# Nanobody design against an alkyl sulfatase C-terminal domain-containing protein

The target is an alkyl sulfatase C-terminal domain-containing protein from Planctomycetota.

Target sequence: MASPAPADFTAILARMIALIDTKLSPVQREKLATAMPSIQWEFPDVDTKLCLAASNDALRVAEPVDHPPFVVRMARSTLEDAAFGRRSLGAAFLAGRIHVRGMNPLRLREFIMLVDPLLESYREAYLESASPPSAPVS

Starting nanobody binder, numbered sequentially along the chain: QVQLQESGGGLVQAGGSLRLSCVASGRDISDDMMVWFRQAPGKERKFVAAIFDGLLMYAESVKGRFTISRDNAKNTVHLQMNSLKPEDTAVYYCHSRDFRDFESYWGKGTQVTVSS

Co-folded model of the target and the binder:
Amino acid sequence: MASPAPADFTAILARMIALIDTKLSPVQREKLATAMPSIQWEFPDVDTKLCLAASNDALRVAEPVDHPPFVVRMARSTLEDAAFGRRSLGAAFLAGRIHVRGMNPLRLREFIMLVDPLLESYREAYLESASPPSAPVS
Amino acid sequence: QVQLQESGGGLVQAGGSLRLSCVASGRDISDDMMVWFRQAPGKERKFVAAIFDGLLMYAESVKGRFTISRDNAKNTVHLQMNSLKPEDTAVYYCHSRDFRDFESYWGKGTQVTVSS
């Protein structure tokens, strides 16, 4: 699948965040909010930034900021390859293809638990963007 | 100037052991994620093991045989490699990731050759 334009990608990321929220238990959400109340996602190859704001109540889209306390930076293809099973996100992180500022051991442990819901949600959001709006949601 | 220097490589028979060391100079690596990679000729560089505080991570192909450890007093990370196989033959690289910034550093590598 060819990558959509950057504006389409922002919409996919926003939808991904909403879908992640539906996959977390209240305990998981509390742990995420404690460790990483803000995750700024950056994709320089497609000039796209988006912030995930986590609280005990919800995960929300927020505006990117200049000096975020926690940043995850990668190529769009790195995220997509992981979501569609072509490469491991964990392997990409360990290989240095995912650049991070503000990581600490607590954040890493909680980020590891976030990976599967994140990848599932990205895949769902991506497929929704490529499908007619009338397709049933299962 | 930050430098990572690997040592401890060499030629060893299958089933043998080697201990790699990576000594850092120019910065304190105590809070870094330290990673060992390896690269066989004509292949991509591949993850082997990582240490970040108390978290240890291993590639599936080396679990139970390799152990990563850290000696912060000597600014050094180690890779103990046991039950070596010819498939472990590669140049082994030390990699330091500083999460306070987006900076990372690579060593020059040390050759490990495992004979049949």
């Amino acid at each position: 699948m060819a990558s959509p334009a950057p504006a389409d990608f922002t919409a996919i990321l926003a939808r991904m965040i909403a879908l992640i929220d539906t996959k977390l238990s209240p305990v998981q959400r509390e742990k995420l909010a404690t460790a990483m109340p803000s995750i700024q996602w950056e994709f320089p190859d497609v000039d796209t930034k988006l912030c995930l704001a986590a609280s005990n109540d919800a995960l929300r889209v927020a505006e990117p900021v200049d000096h975020p306390p926690f940043v995850v930076r990668m190529a769009r293809s790195t995220l997509e390859d992981a979501a569609f099973g072509r490469r491991s996100l964990g392997a990409a992180f360990l290989a240095g293809r995912i650049h991070v500022r503000g990581m600490n051991p607590l954040r890493l442990r909680e980020f590891i638990m976030l990976v599967d819901p994140l990848l599932e949600s990205y895949r769902e959001a991506y497929l929704e963007s490529a499908s007619p709006p009338s397709a049933p949601v299962s | 100037q930050v430098q990572l220097q690997e040592s401890g490589g060499g030629l060893v028979q299958a089933g043998g052991s080697l201990r790699l060391s990576c000594v850092a100079s120019g910065r304190d690596i105590s809070d870094d994620m330290m990673v060992w990679f390896r690269q066989a000729p004509g292949k991509e560089r591949k993850f082997v093991a990582a240490i970040f505080d108390g978290l240890l991570m291993y590639a599936e192909s080396v679990k139970g045989r390799f152990t990563i450890s850290r000696d912060n007093a000597k600014n050094t990370v180690h890779l103990q490699m046991n039950s070596l196989k010819p498939e472990d033959t590669a140049v082994y690289y030390c990699h330091s990731r500083d999460f306070r910034d987006f900076e990372s550093y690579w060593g020059k590598g040390t050759q490990v050759t495992v004979s049949s």

All structures and outcomes here are computed, and none has been checked by experiment.

## Variant 1: G54D, F99L, E103R

In the binder's CDR3, Phe99 packs against target Phe93, Val100 and Met103 and forms a backbone hydrogen bond with target Gly102. Binder Gly54 (CDR2) and Glu103 (CDR3) have no lasting contact.

The variant is inferior by the score, so the starting design stays. Leu99 keeps the backbone bond but loses target Phe93, while the binder's Asp54 and Arg103 find no partner. The lost packing may contribute, though the changes cannot be separated.

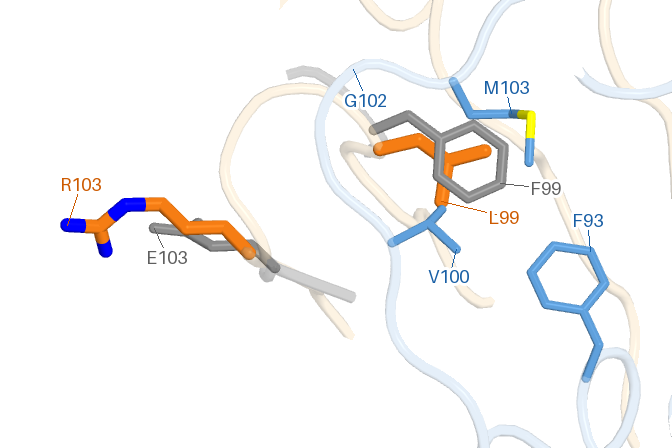
F99L and E103R near target Phe93, Val100, Gly102 and Met103, with old side chains gray, new ones orange and target residues blue. In every panel, a dashed line is a polar contact in that particular model; only those that persist from model to model count as bonds in the text.

## Variant 2: F99L, R100D

Leucine again replaces the binder's Phe99 beside target Phe93, Val100 and Met103. Next door, binder Arg100, which only grazes target Arg101, reverses its charge.

The pair is predicted to be severely damaging, and the variant has no reliable placement on the target. An acid near an arginine sounds reasonable, and the contacts do not explain why this combination fares so poorly here.

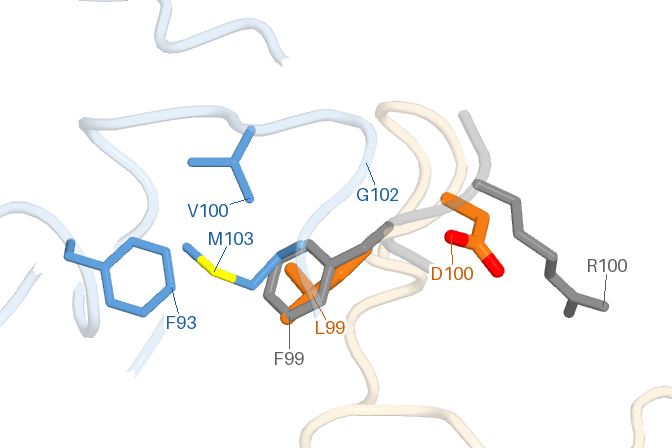
F99L and R100D with target Phe93, Val100, Gly102 and Met103.

## Variant 3: R97W, F99T, R100D

The binder's Arg97, in CDR3, hydrogen-bonds to the backbone of target Phe93 and Ile98 and also lies against Phe93. It changes along with Phe99, which shares that target ring, and the peripheral Arg100.

By the score, this variant is far inferior, and its binding position is uncertain. Tryptophan cannot reproduce arginine's fan of hydrogen-bond donors, and threonine offers little nonpolar surface, so two neighboring anchors probably weaken together.

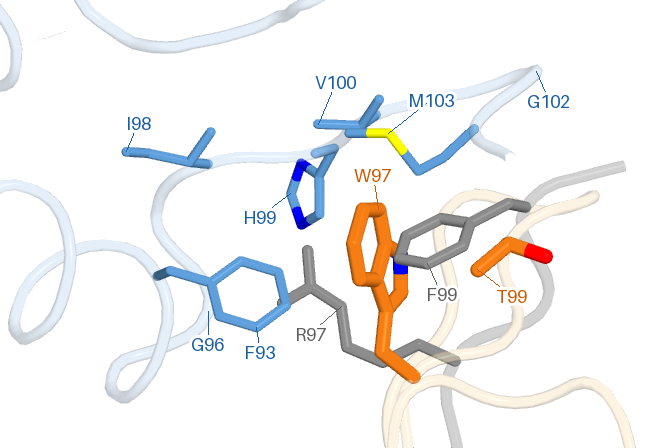
F99T and R97W beside target Phe93, Ile98, Val100 and Met103.

## Variant 4: F52Y, R97F, F102E

In CDR2, binder Phe52 covers target Met103, Asn104, Pro105 and Leu108. In CDR3, binder Phe102 lies across target Val71, Arg73, His99, Val100 and Arg101. Both change, as does the backbone-binding Arg97.

The prediction is strongly damaging, with no dependable model of the complex. A phenylalanine side chain cannot donate hydrogen bonds, which makes R97F a plausible culprit, but the other changes are not tested separately.

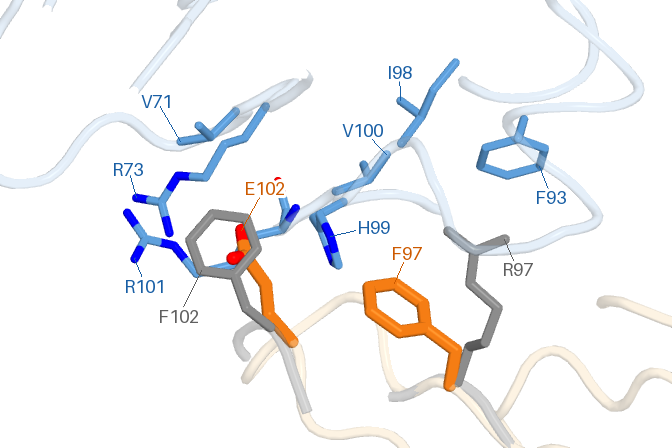
F102E and R97F, laid onto the earlier design's pose, with target Arg73, Phe93, Ile98 and His99.

## Variant 5: G54D, R97W, R100D

Of these binder positions, only Arg97 has substantial contacts, with target Phe93 and Ile98. Gly54 has no steady partner, and Arg100 brushes target Arg101.

The result is inferior by the score. Trp97 still packs against target Phe93, but the backbone hydrogen bonds disappear, and the new aspartates add nothing firm. Binder Met33 shifts from target Phe93 to Leu108, binder Leu55 gains target Pro105, and binder Phe37 loses target Ala95. This rearrangement suggests that Arg97 helps set how the nanobody sits.

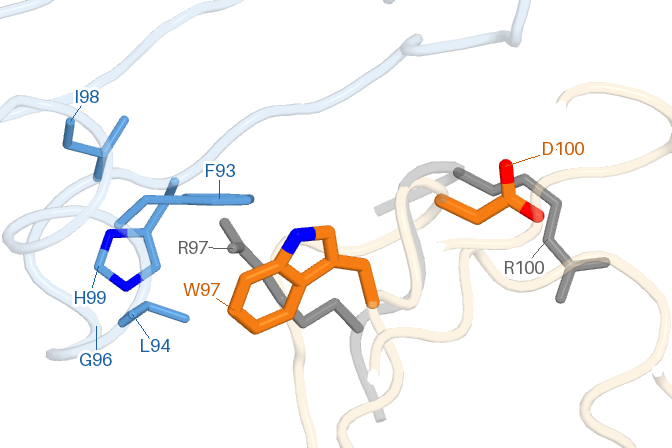
R97W and R100D with target Phe93, Leu94, Gly96 and Ile98.

## Variant 6: V35P, M57L, F99W

The binder's Val35 (CDR1) is at the edge of target Leu94, and its Met57 (CDR2) packs against that leucine. Phe99, beside target Phe93, Val100 and Met103, receives a larger ring.

These changes are predicted to be highly damaging, and no clear binding mode emerges. Proline removes a backbone donor and could disturb the nanobody's strand, while tryptophan may crowd the site at position 99.

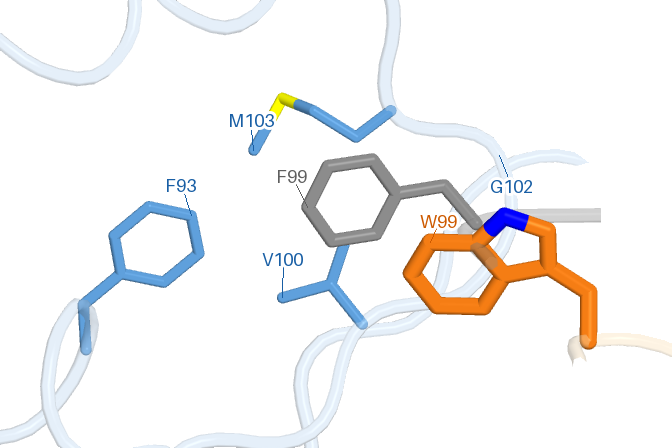
F99W, laid onto the earlier design's pose, with target Phe93, Val100, Gly102 and Met103.

## Variant 7: F52Y, R97K, F99L

Each change preserves the broad character of a binder contact: Phe52 on target Met103 to Pro105 and Leu108, Arg97 on target Phe93 and Ile98, and Phe99 on target Phe93, Val100 and Met103.

The variant proves far inferior by the score and cannot be placed reliably. Lysine keeps the charge but lacks arginine's flat guanidinium group, so bridging two backbone sites may depend on shape as well as charge.

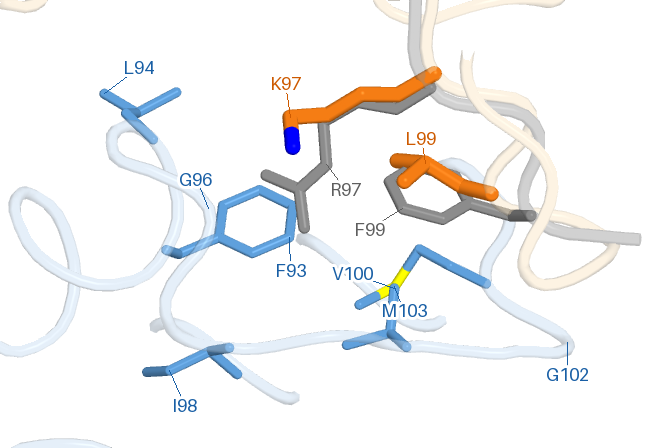
F99L and R97K with target Phe93, Ile98, Val100 and Met103.

## Variant 8: L55I, R100M, F102I

Binder Leu55, in CDR2, rests on target Leu108. Binder Arg100 skims target Arg101, and binder Phe102 spans the target strands carrying Arg73 and His99.

The set is predicted to be very damaging, leaving the docking unresolved. Isoleucine at 102 offers neither a broad ring nor a polar group for that surface, and branching near the backbone may fit poorly at 55. Either could matter.

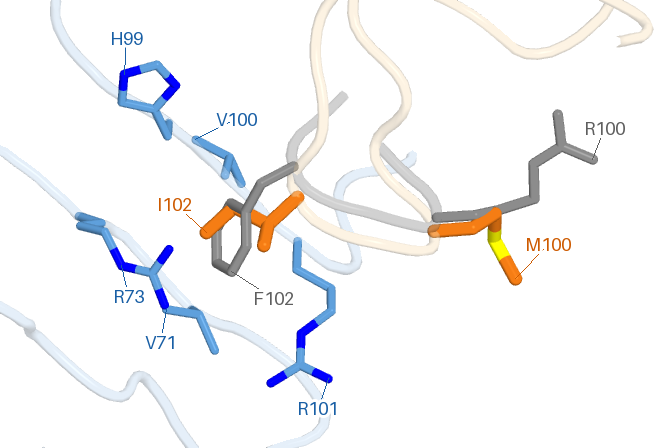
F102I and R100M with target Val71, Arg73, His99, Val100 and Arg101.

## Variant 9: D53L, L55I, F102Y

The binder's Asp53 and Leu55, both in CDR2, touch target Pro105 and Leu108 respectively. Its Phe102, lying over target Arg73 and His99, gains a hydroxyl.

By the score the variant is much inferior, with no trustworthy pose. The earlier contacts offer no clear explanation. L55I is shared with Variant 8, but it has companions both times.

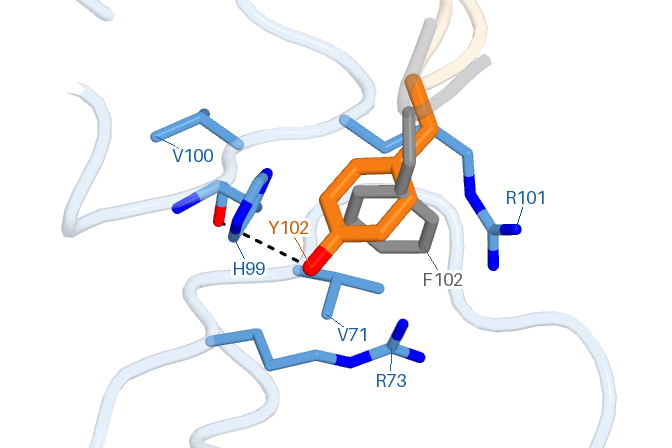
F102Y with target Val71, Arg73, His99, Val100 and Arg101.

## Variant 10: V35F, L55W, R97L

Larger rings replace binder Val35, near target Leu94, and binder Leu55, on target Leu108. Leucine replaces binder Arg97 and its link to the backbone of target Phe93 and Ile98.

Heavy damage is predicted, and the complex is poorly defined. Leucine cannot supply the arginine's hydrogen bonds, and the added bulk elsewhere may also obstruct a close fit.

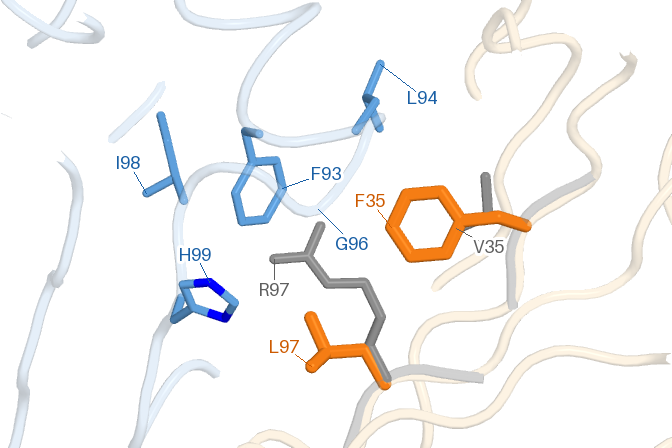
R97L and V35F, laid onto the earlier design's pose, with target Phe93, Leu94 and Ile98.

## Variant 11: F52W, G54D, D101E

Binder Phe52 packs against target Met103, Asn104, Pro105 and Leu108. Binder Gly54 has no regular partner, and binder Asp101 (CDR3) lightly touches target Val100 and Arg101.

This variant is inferior by the score. Trp52 meets the same target residues, Asp54 remains unpaired, and Glu101 stays marginal. The extra bulk brings no new partners, but the contacts do not explain the decline.

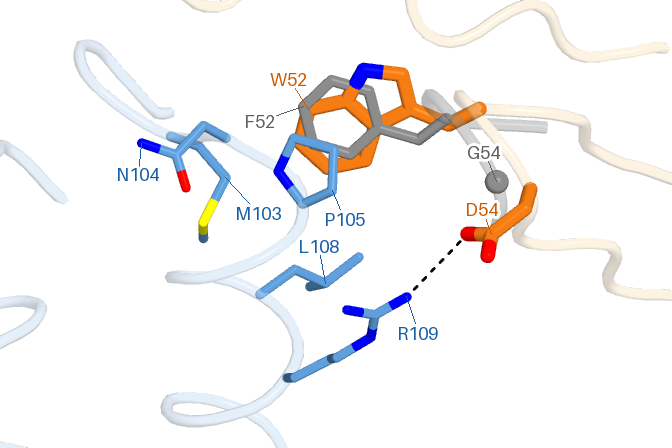
F52W and G54D with target Met103, Asn104, Pro105, Leu108 and Arg109.

## Variant 12: F52N, F99Y

Both binder phenylalanines touch target Met103. Phe52 also reaches target Asn104, Pro105 and Leu108, and Phe99 reaches target Phe93 and Val100.

The pair is predicted to be severely damaging, without a credible placement. Asparagine gives up most of the packing surface at 52, and tyrosine may push a hydroxyl into nonpolar surroundings at 99.

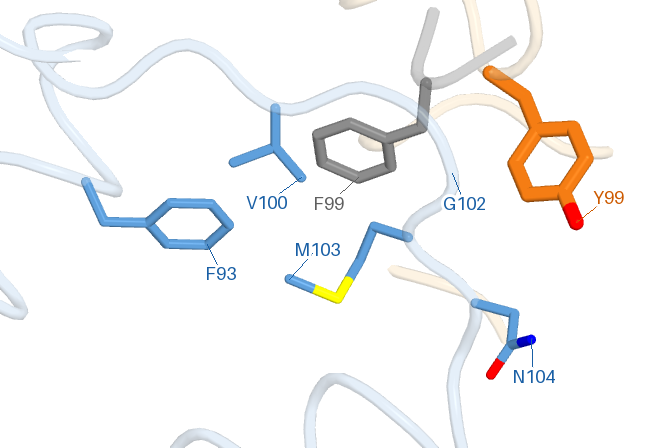
F99Y, laid onto the earlier design's pose, with target Phe93, Val100, Gly102 and Met103.

## Variant 13: A50T, D53E, F99Y

In the binder's CDR2, Ala50 is just within reach of target Leu94, and Asp53 rests against target Pro105. Both grow, and tyrosine again replaces Phe99 beside target Phe93, Val100 and Met103.

The variant is far inferior by the score and has no settled pose. Together with Variants 6 and 12, it suggests limited room at binder position 99, although none isolates that change.

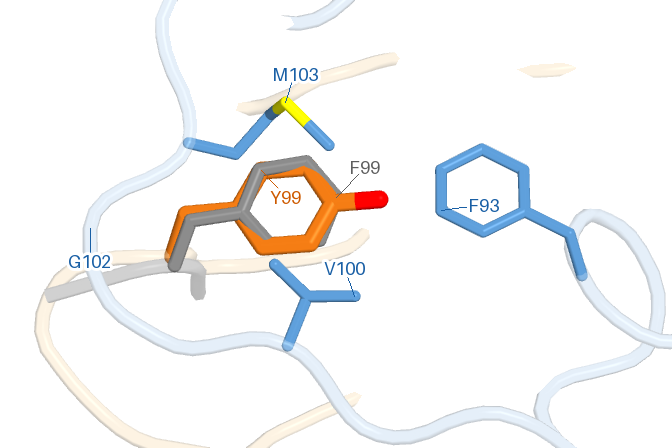
F99Y with target Phe93, Val100, Gly102 and Met103.

## Variant 14: F52Y, G54D, M57F

All three changes fall in the binder's CDR2. Phe52 covers target Met103 to Pro105 and Leu108, Gly54 has no steady contact, and Met57 touches target Leu94.

The combination is predicted to be advantageous and becomes the best design so far. Tyr52 keeps its packing and adds hydrogen bonds to the backbone of target Met103 and Asn104. Asp54 forms a salt bridge with target Arg109, and Phe57 extends from target Leu94 to Leu108 and Ile112. Framework Phe37 of the binder loses target Leu94.

Asp54 was unpaired in Variants 1, 5 and 11, so the new rings may help seat the loop near the arginine. The credit belongs to the set.

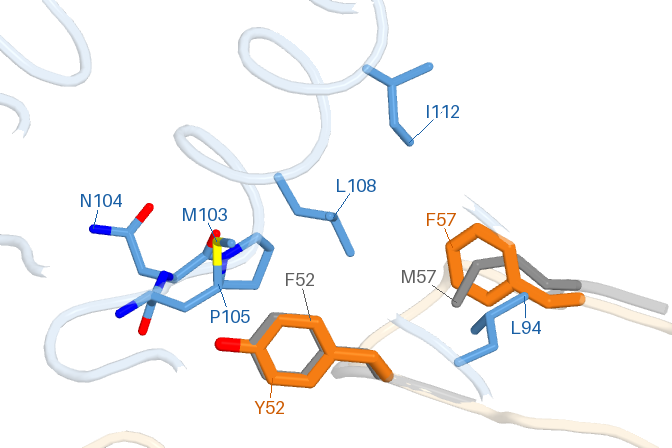
F52Y and M57F with target Leu94, Met103, Asn104, Leu108 and Ile112.

## Variant 15: L55F, F99L, R100D

In the best design so far, now Variant 14, binder Leu55 touches target Leu108 and Arg109. Binder Phe99 still packs against target Phe93, Val100 and Met103, and binder Arg100 grazes target Arg101.

The variant is superior by the score, and all three changes are carried forward. Phe55 adds target Pro105. Leu99 retains the phenylalanine's packing partners and makes backbone hydrogen bonds with both target Gly102 and Met103, while Asp100 remains peripheral. Binder Tyr52 loses its bond to target Asn104, and binder Phe57 loses target Leu108.

The same CDR3 pair fared very badly in Variant 2. A better-anchored CDR2 may be what lets it work here.

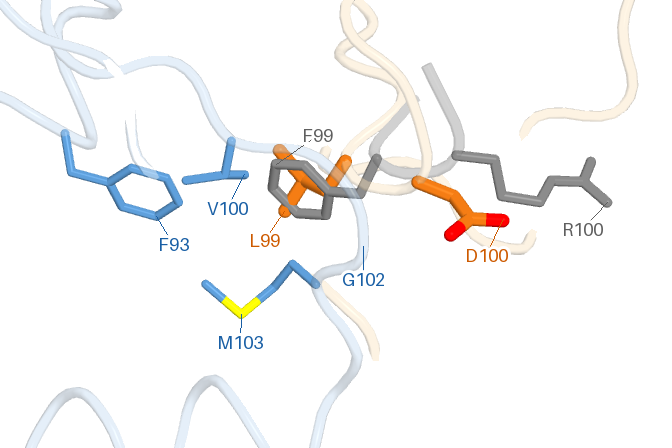
F99L and R100D with target Phe93, Val100, Gly102 and Met103.

## Variant 16: D101E, F102D

In Variant 15, binder Asp101 packs against target Arg101, and binder Phe102 lies across target Val71, Arg73, His99, Val100 and Arg101.

The changes are predicted to be advantageous, making this the best design so far. Asp102 forms a salt bridge with target Arg73 and a hydrogen bond with target His99, keeping contact with Val100. Glu101 only skims target Arg101. Elsewhere, binder Asp100 gains a backbone bond with target Gly102, and binder Phe55 reaches target Ile112.

A carboxylate probably suits this basic patch better than a ring does. Glutamate at 102 appeared in the much inferior Variant 4, but that design also lacked Arg97.

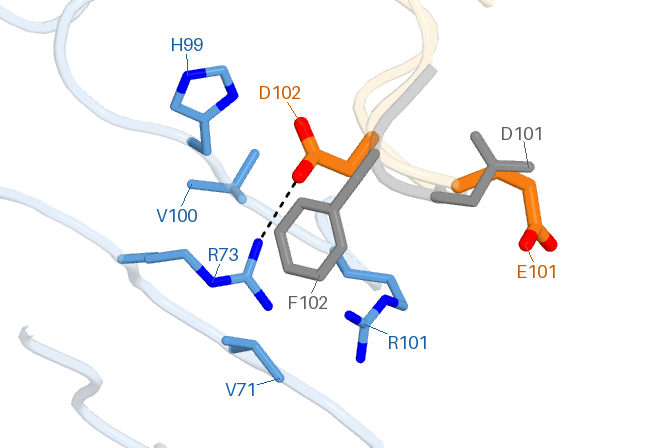
F102D and D101E with target Arg73, His99, Val100 and Arg101.

## Variant 17: L99I, D102W

In Variant 16, binder Leu99 packs against target Phe93, Val100 and Met103 and pairs its backbone with target Gly102 and Met103. Binder Asp102 engages target Arg73 and His99.

By the score, the variant is far inferior, and Variant 16 stays. Ile99 loses target Phe93 and the backbone bonds, perhaps because its branching hinders close approach. Trp102 touches more of the target but forfeits the salt bridge and hydrogen bond. Broader contact apparently cannot replace these specific interactions.

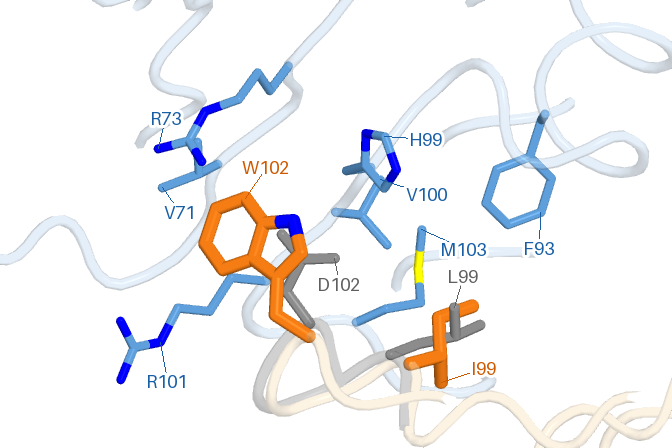
D102W and L99I with target Arg73, Phe93, His99, Val100 and Met103.

## Variant 18: F55I, L99N, E101T

Binder Phe55 spans target Pro105, Leu108, Arg109 and Ile112. Binder Leu99 sits among target Phe93, Val100 and Met103, and binder Glu101 brushes target Arg101.

The changes are predicted to be strongly damaging and are not kept. With no reliable pose, the likely reasons are that isoleucine covers less of the helix and that asparagine puts a polar amide in a nonpolar site.

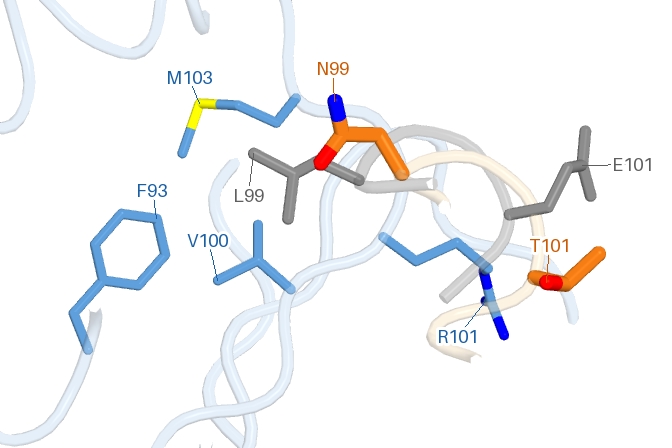
L99N and E101T with target Phe93, Val100, Arg101 and Met103.

## The final design and what the target wants

Variant 16 is the best overall. It is far superior to the start by the score, and its interface is predicted with confidence. It carries F52Y, G54D, L55F, M57F, F99L, R100D, D101E and F102D.

Final sequence: QVQLQESGGGLVQAGGSLRLSCVASGRDISDDMMVWFRQAPGKERKFVAAIYDDFLFYAESVKGRFTISRDNAKNTVHLQMNSLKPEDTAVYYCHSRDLDEDESYWGKGTQVTVSS

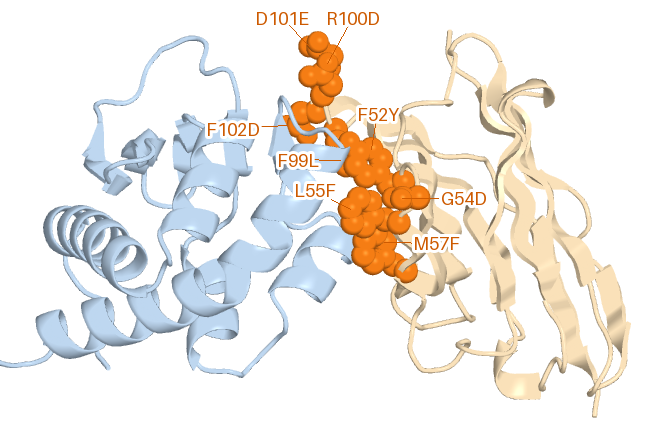
The whole final complex, with the target pale blue, the binder pale orange and side chains that differ from the start as orange spheres.

In the binder's CDR2, the predictions favor aromatic side chains at 52, 55 and 57, covering target Leu94 and the stretch from Asn104 to Ile112, with Asp54 paired to target Arg109. Tyr52 keeps its packing in the final model, though not its earlier hydrogen bonds. The binder's unchanged Met33, Phe37, Phe47 and Asp53 touch target Phe93, Ala95, Leu94 and Pro105 respectively.

In CDR3, they favor Arg97 for the backbone of target Phe93 and Ile98, and Asp102 for target Arg73 and His99. Between these, Leu99 packs against target Phe93, Val100 and Met103, while binder residues 99 and 100 pair with the target backbone around Gly102.

The predictions argue against replacing binder Arg97, using polar, beta-branched or oversized residues at 99, and putting isoleucine at 55. These lessons all come from combined changes, and context matters: Leu99 and Asp100 are favored only alongside the remodelled CDR2.